# An antibody Fv against the helical face of ribosomal protein uL29

The surface covered by this antibody Fv was mostly helical, with a short loop at one edge. Nonpolar side chains lay among glutamates and a run of basic residues. It belonged to large ribosomal subunit protein uL29 from Buchnera aphidicola.

Target sequence: MHNITQYDTSKQDLKKKLLELLQEQLNMRLQLASGKLKKTHIMKKIRKEIARIKTVLTDRINNT

Starting Fv: VH: QVELVQSGAEVKKPGESLKISCKGSGYTFTLYWIGWVRQAPGKGLEWMGEIIPADSDIEYSPSFQGQVTISADKSISTAYLQWSSLKASDTAMYYCARKQSFLKPLDYWGQGTLVTVSS VL: DIALTQPASVSGSPGQSITISCTGTSSDVGGGNSLSWYQQHPGKAPKLMIYEYDKRDSGVSNRFSGSKSGNTASLTISGLQAEDEADYYCSSFNYYLLISVFGGGTKLTVL

In silico complex, binder last:
Amino acid sequence: MHNITQYDTSKQDLKKKLLELLQEQLNMRLQLASGKLKKTHIMKKIRKEIARIKTVLTDRINNT
Amino acid sequence: QVELVQSGAEVKKPGESLKISCKGSGYTFTLYWIGWVRQAPGKGLEWMGEIIPADSDIEYSPSFQGQVTISADKSISTAYLQWSSLKASDTAMYYCARKQSFLKPLDYWGQGTLVTVSS
Amino acid sequence: DIALTQPASVSGSPGQSITISCTGTSSDVGGGNSLSWYQQHPGKAPKLMIYEYDKRDSGVSNRFSGSKSGNTASLTISGLQAEDEADYYCSSFNYYLLISVFGGGTKLTVL
Repeated sequence: MHNITQYDTSKQDLKKKLLELLQEQLNMRLQLASGKLKKTHIMKKIRKEIARIKTVLTDRINNT
Repeated sequence: QVELVQSGAEVKKPGESLKISCKGSGYTFTLYWIGWVRQAPGKGLEWMGEIIPADSDIEYSPSFQGQVTISADKSISTAYLQWSSLKASDTAMYYCARKQSFLKPLDYWGQGTLVTVSS
Repeated sequence: DIALTQPASVSGSPGQSITISCTGTSSDVGGGNSLSWYQQHPGKAPKLMIYEYDKRDSGVSNRFSGSKSGNTASLTISGLQAEDEADYYCSSFNYYLLISVFGGGTKLTVL
């Protein structure tokens, strides 16, 4: 039963990366709100990175 | 275990083309930015640019925009740095390195590829 | 053309503390930026030591610390050891321009 641990570990790693990116997204929003940062390409880049991870996690639904 | 393995040293003449490679393993290759860093002999580090292989989004240093091409082939987990016409001033060590995320610095580095351009 | 200015060299004796500075040519070191420190031994690839001004990368000795004041970031190495002899680079990632730059590098000699 056998090989499920490797698949679960890889999924857990991606979820950890997603949570870290969501934290960074919040930090950038706070910098925008405080006036330290103008809204720029960085918010789009962060959103795209989050979307890329979510796409890979969705593709793994096929293994359920 | 994250590992970046670069192609071997190159000896070239001015005007020749060159494409060097950086193969990533031990992680989900498409989801991590790969940066390229130049170091001329006895000189400091210079950031050249970076790519995310998932959709080939690229950022170039203004100093290298139009001088090199950064690309990736996600089917073989490999990033590339390419010149169409080498100059003697391109003689340097070239490193690839991975970012943990777009906002994080370069945490894993390849071993480097020495490029020597001379007549 | 250097956006980040470092001293060319610094030196210290074993057991002492030394500080390496990294000064931006604009106000971006202290805001709108992320800043990291890398160590490079001769013939080796650089190694990430400090990120986000003052956070140590995993496995980096607590003898290494980072700080900032105004437009200057600093790397401090306490309890200097022979193995700390290397080149040290600061690097800035600009959140607005989405580009990175390295400082010119500082050669640390342990006497």

Binding was assessed from modelled complexes, so structures and outcomes alike were computed, not measured. Binder residues carry H: for the heavy chain or L: for the light chain, and residues without a prefix belong to the target. Numbering is sequential along each chain. Each variant was built on the best design so far.

## 1. L:Y96F

L:Y96F — predicted call: no real difference. In CDR-L3, the tyrosine had rested against T40, whereas phenylalanine only grazed K39. A hydrogen bond appeared elsewhere, between H:T28 and R60. The tyrosine hydroxyl seemed to matter little, and the starting design stayed in place.

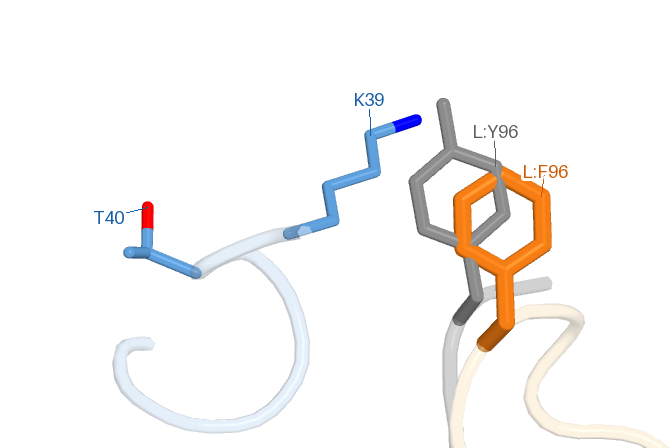
L:Y96F beside K39 and T40, with the old side chain gray, the new one orange and target residues blue. Only one of the repeated predictions is pictured each time, with dashes for its possible hydrogen bonds; some don't hold up in repeat predictions, and the text doesn't count them.

## 2. H:L31W

Following H:L31W, the complex showed impaired binding in the prediction. This CDR-H1 leucine had nestled among L14, R52, I53 and V56. Tryptophan could not be placed reliably, so its contacts were unknown, but it may have been too bulky for that largely nonpolar patch. Leucine was retained.

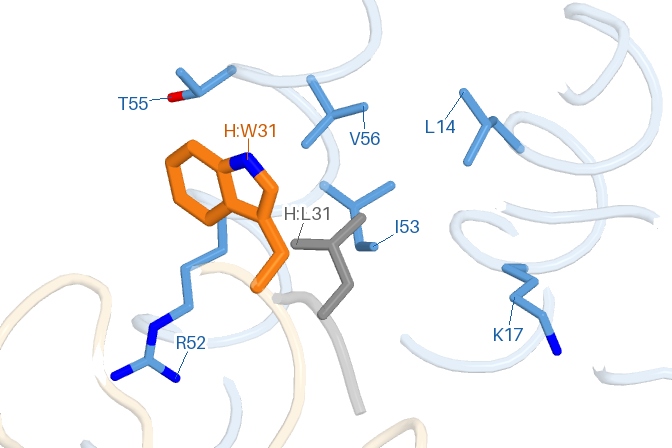
H:L31W with target residues L14, K17, R52, I53, T55 and V56.

## 3. H:D55E

Relative to the best design so far, H:D55E was predicted to bind worse. The CDR-H2 aspartate had formed salt bridges with K48 and R52, and the model gave no dependable arrangement for glutamate. Since the charge was unchanged, the extra length was a plausible cause. The swap was dropped.

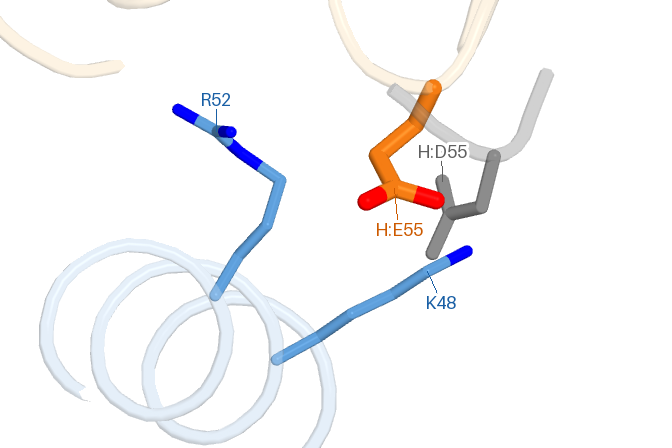
H:D55E with target residues K48 and R52.

## 4. H:S101D

With H:S101D, the binder was expected to bind much as before. The CDR-H3 serine had only brushed K17, L21 and E49. Aspartate settled against L21, while H:Q100 added contact with K17 and a hydrogen bond to E20, and H:F102 packed against E49. These additions brought no clear benefit, and serine stayed.

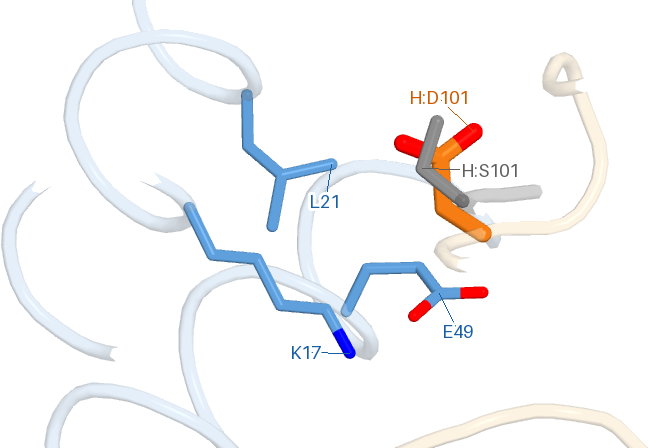
H:S101D with target residues K17, L21 and E49.

## 5. H:F102D

H:F102D — predicted call: far worse. In CDR-H3, phenylalanine had lain against K45 while its backbone hydrogen-bonded to E49. No trustworthy placement emerged for aspartate. Replacing a nonpolar surface with a negative charge near E49 probably cost packing and added repulsion. The variant was discarded.

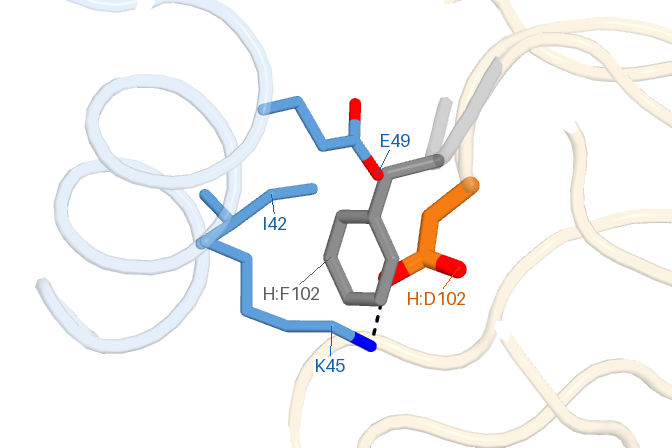
H:F102D with target residues I42, K45 and E49.

## 6. H:F102V

Following H:F102V, the modelled complex showed improved binding. Valine kept the K45 contact and the backbone hydrogen bond to E49, and also packed against I46 and E49. Elsewhere, L:F93 met I42 and H:T28 hydrogen-bonded to R60. The branched, nonpolar side chain apparently fitted well against this helix. This variant became the best design so far.

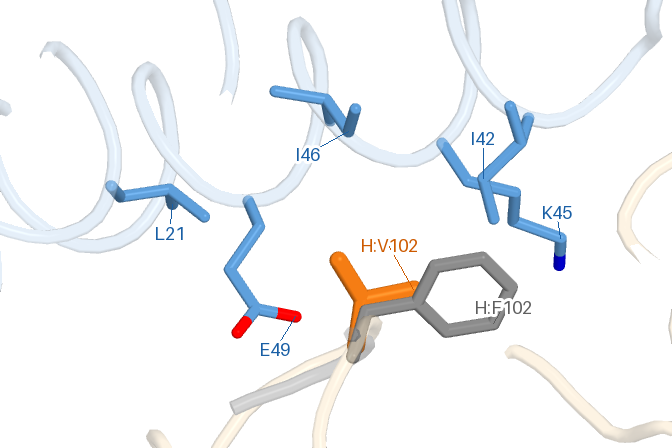
H:F102V with target residues L21, I42, K45, I46 and E49.

## 7. L:Y95T

Relative to the best design so far, L:Y95T was computed to bind worse. The CDR-L3 tyrosine had covered M28 and I42, but threonine merely skimmed L37, H41 and I42. Although H:W33 gained packing against E49, H:V102 lost its packing against I46 and E49, and H:L103 lost I46. The ring probably helped seat CDR-H3 as well, and it was retained.

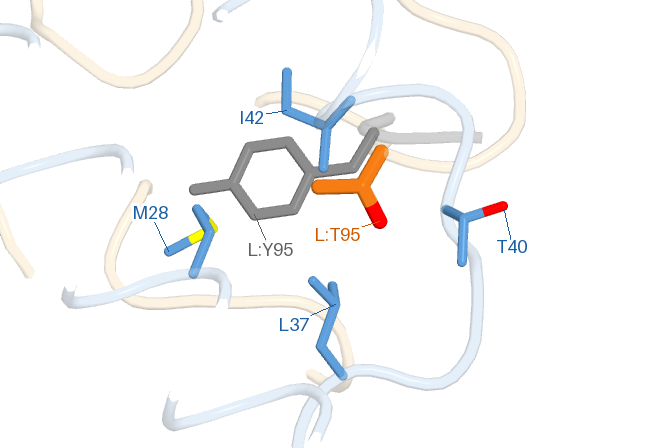
L:Y95T with target residues M28, L37, T40 and I42.

## 8. H:D57Q

Carrying H:D57Q, the binder was predicted to bind less readily. The CDR-H2 aspartate had made salt bridges with K45, K48 and R52. Neutral glutamine offered only hydrogen bonds to K48 and R52, suggesting that this basic cluster needed a countercharge. The swap was not kept.

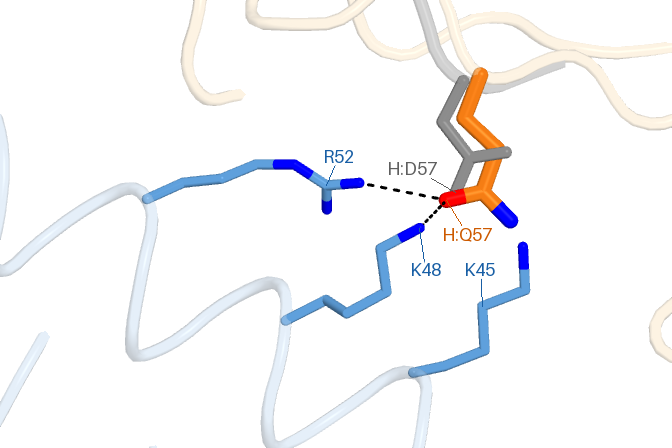
H:D57Q with target residues K45, K48 and R52.

## 9. L:Y96D

L:Y96D — predicted call: better. In the best design so far, the tyrosine had made only glancing contact with K39, T40 and H41. Aspartate packed against K38 and K39 in the target's loop and hydrogen-bonded to their backbone, while its own backbone bonded to H41. H:S101 also gained packing against L21. A short carboxylate can accept bonds from backbone amides, and it likely suited the lysine-rich surroundings too. The swap was carried forward.

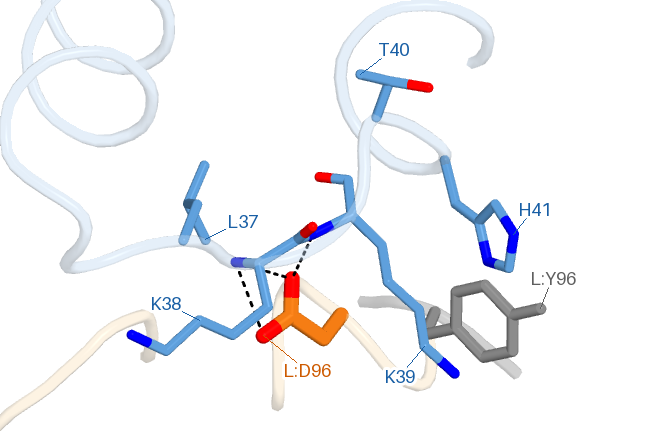
L:Y96D with target residues L37, K38, K39, T40 and H41.

## 10. H:S101W

Following H:S101W, predicted binding was severely impaired. Serine had rested on L21, and tryptophan extended that contact to M28, K45, I46 and E49. However, H:Y32 lost K17, H:A54 lost R52, and the salt bridge from H:D57 to K45 broke. The large ring may have wedged the other heavy-chain loops away from the target. It was rejected.

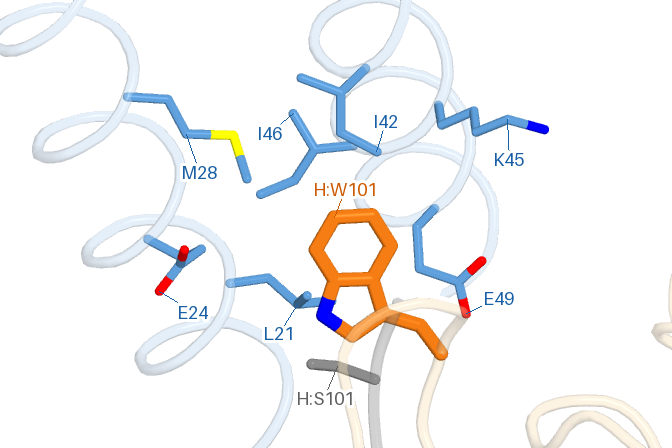
H:S101W with target residues L21, E24, M28, I42, K45, I46 and E49.

## 11. H:W33Y

Relative to the best design so far, H:W33Y was expected to bind worse. Tyrosine preserved this CDR-H1 position's hydrogen bond to E49 and added packing there. New contacts included a salt bridge from H:D55 to K48 and a hydrogen bond from H:S101 to E49. Against that, H:Q100 traded its backbone bond to K17 for packing, H:S101 lost L21, and H:V102 lost K45. Tryptophan may have supported CDR-H3 better, and it stayed.

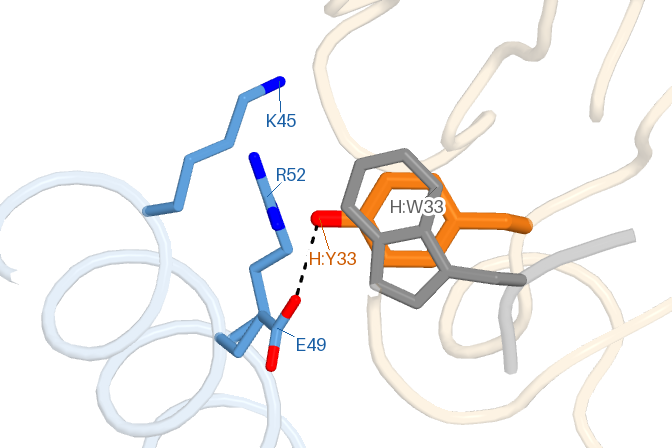
H:W33Y with target residues K45, E49 and R52.

## 12. L:L98Q

With L:L98Q, the modelled binder bound far less readily. The CDR-L3 leucine had packed against H41, I42 and K45. Glutamine kept only the H41 packing, bonding instead to the backbone of I42 and, through its own backbone, to K45. H:V102 gained I42 but lost packing against E49, H:L103 lost I46, and H:D57 lost its bridge to K45. Hydrogen bonds seemed a poor substitute for nonpolar cover here, and leucine remained.

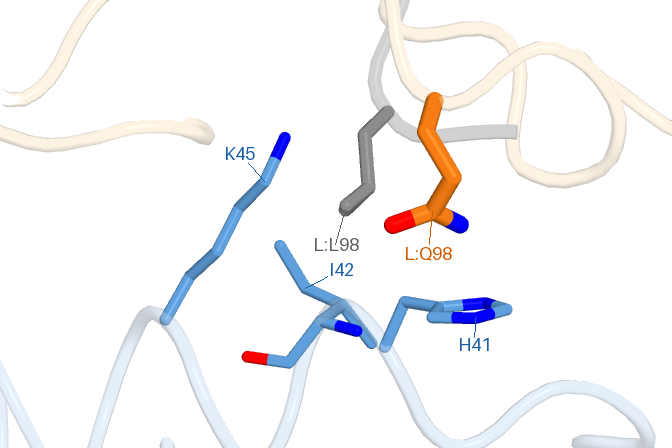
L:L98Q with target residues H41, I42 and K45.

## 13. H:A54F+H:S101T

H:A54F+H:S101T — predicted call: better. In CDR-H2, alanine had touched only R52, whereas phenylalanine also reached T55 and V56. In CDR-H3, threonine kept L21 and added packing and a hydrogen bond with E24. Elsewhere, the H:L31 backbone bonded to K17, H:W33 met K45 and H:V102 met I42. A like-charge approach between L:E52 and E24 disappeared, as did contact between L:Y95 and L37. Either swap could have supplied the gain, and both were carried forward.

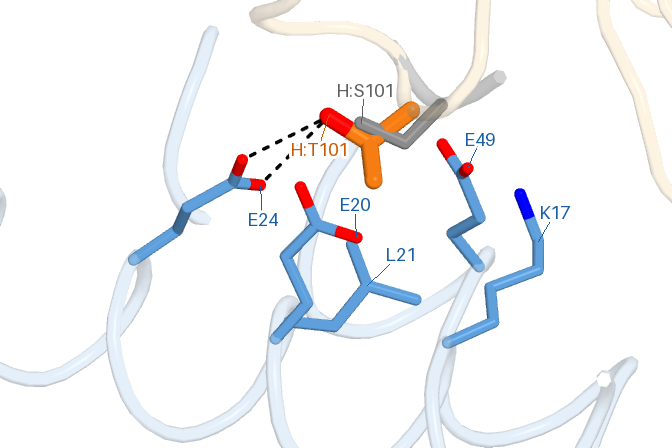
H:S101T with target residues K17, E20, L21, E24 and E49.

## 14. L:Y95I+L:D96M

Following L:Y95I+L:D96M, the complex showed weaker computed binding. Isoleucine kept I42 but exchanged M28 for L37. Methionine lay against T40, giving up the hydrogen bonds to K38, K39 and H41. H:K104 gained contact with E20, while H:L103 lost I46. Both swaps removed plausible anchors, so neither could be blamed alone. The pair was dropped.

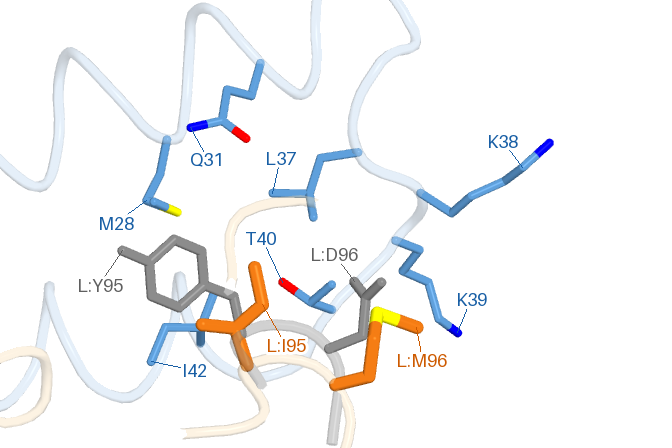
L:Y95I+L:D96M with target residues M28, Q31, L37, K38, K39, T40 and I42.

## 15. H:D57E

Relative to the best design so far, H:D57E was predicted to bind about the same. Glutamate preserved the salt bridges to K45, K48 and R52 and added packing against K45, while L:Y95 regained L37. Together with the glutamine variant, this suggested that charge mattered more than length here. Aspartate stayed.

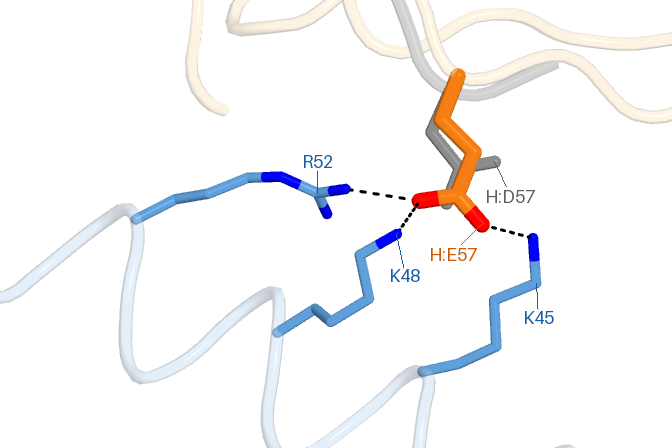
H:D57E with target residues K45, K48 and R52.

## 16. H:Q100D

Carrying H:Q100D, the binder was expected to bind roughly as before. This CDR-H3 position kept its backbone bond to K17 and gained a salt bridge there, but its hydrogen bond to E20 gave way to a close approach of like charges. H:W33 gained packing against E49 and L:Y95 against L37, while H:L103 lost I46. Attraction and repulsion may have cancelled, and glutamine was retained.

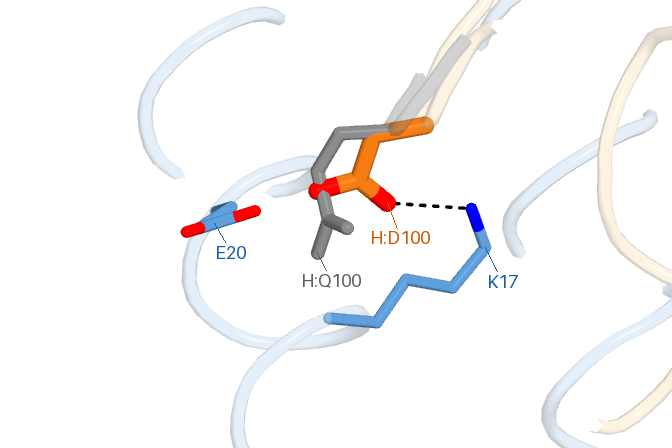
H:Q100D with target residues K17 and E20.

## 17. L:G32Y

L:G32Y — predicted call: no real difference. The CDR-L1 glycine had scarcely reached Q31 and K36, whereas tyrosine spread across M28, Q31, K36 and L37. The contacts did not explain why this broader cover failed to help. The swap was not adopted.

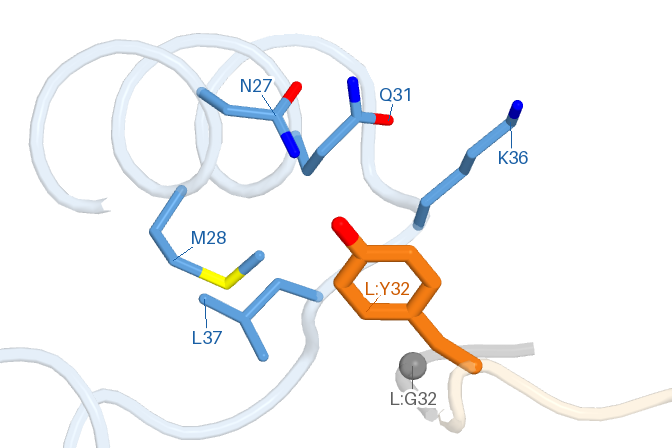
L:G32Y with target residues N27, M28, Q31, K36 and L37.

## 18. H:Y32W+H:V102Y

Following H:Y32W+H:V102Y, modelled binding was essentially unchanged. In CDR-H1, tryptophan kept K17 and added L14. In CDR-H3, tyrosine kept I42, K45 and the backbone bond to E49, but no longer packed against E49. H:W33 lost K45, and L:F93 lost I42. The swaps could have been individually neutral or mutually offsetting, and neither was kept.

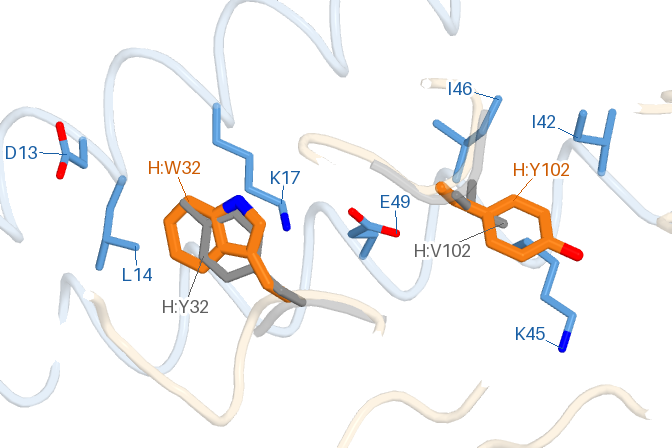
H:Y32W+H:V102Y with target residues D13, L14, K17, I42, K45, I46 and E49.

## The resulting design

The overall best was variant 13, which carried H:A54F+H:S101T+H:F102V+L:Y96D. It was predicted to bind far better than the starting Fv, and its interface was modelled with confidence.

Final Fv: VH: QVELVQSGAEVKKPGESLKISCKGSGYTFTLYWIGWVRQAPGKGLEWMGEIIPFDSDIEYSPSFQGQVTISADKSISTAYLQWSSLKASDTAMYYCARKQTVLKPLDYWGQGTLVTVSS VL: DIALTQPASVSGSPGQSITISCTGTSSDVGGGNSLSWYQQHPGKAPKLMIYEYDKRDSGVSNRFSGSKSGNTASLTISGLQAEDEADYYCSSFNYDLLISVFGGGTKLTVL

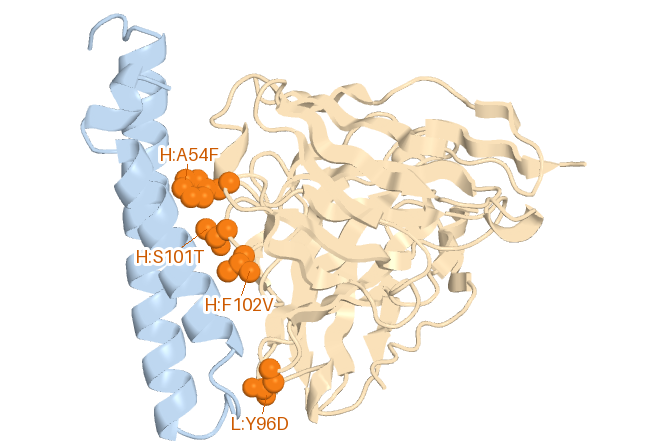
The whole final complex, with the target pale blue, the binder pale orange and side chains that differ from the start as orange spheres.

## What this target wanted from a binder

The predictions favored nonpolar cover over M28, I42, I46 and the stem of K45, supplied by H:V102, H:L103, L:F93, L:Y95 and L:L98. Valine beat phenylalanine at H:102, although tyrosine was tolerated there alongside H:Y32W. Farther along the helix, H:L31 and H:F54 covered the area around R52 and V56. The benefit of H:F54 was seen only together with H:T101, a small polar residue that reached E24.

They also favored acidic side chains facing K45, K48 and R52. Either aspartate or glutamate served at H:57, aspartate was preferred at H:55, and H:E59 added an untested salt bridge, as did the basic H:K104 with E24. Aspartate at L:96 suited the backbone of the K38–K39 loop, and tryptophan at H:33 was the preferred partner for E49.

The predictions argued against tryptophan at H:31 or H:101, aspartate at H:102, glutamine at H:57 or L:98, and shrinking L:Y95 to threonine. Extra contact alone was no assurance of better predicted binding, especially when neighboring loops lost their hold on the target.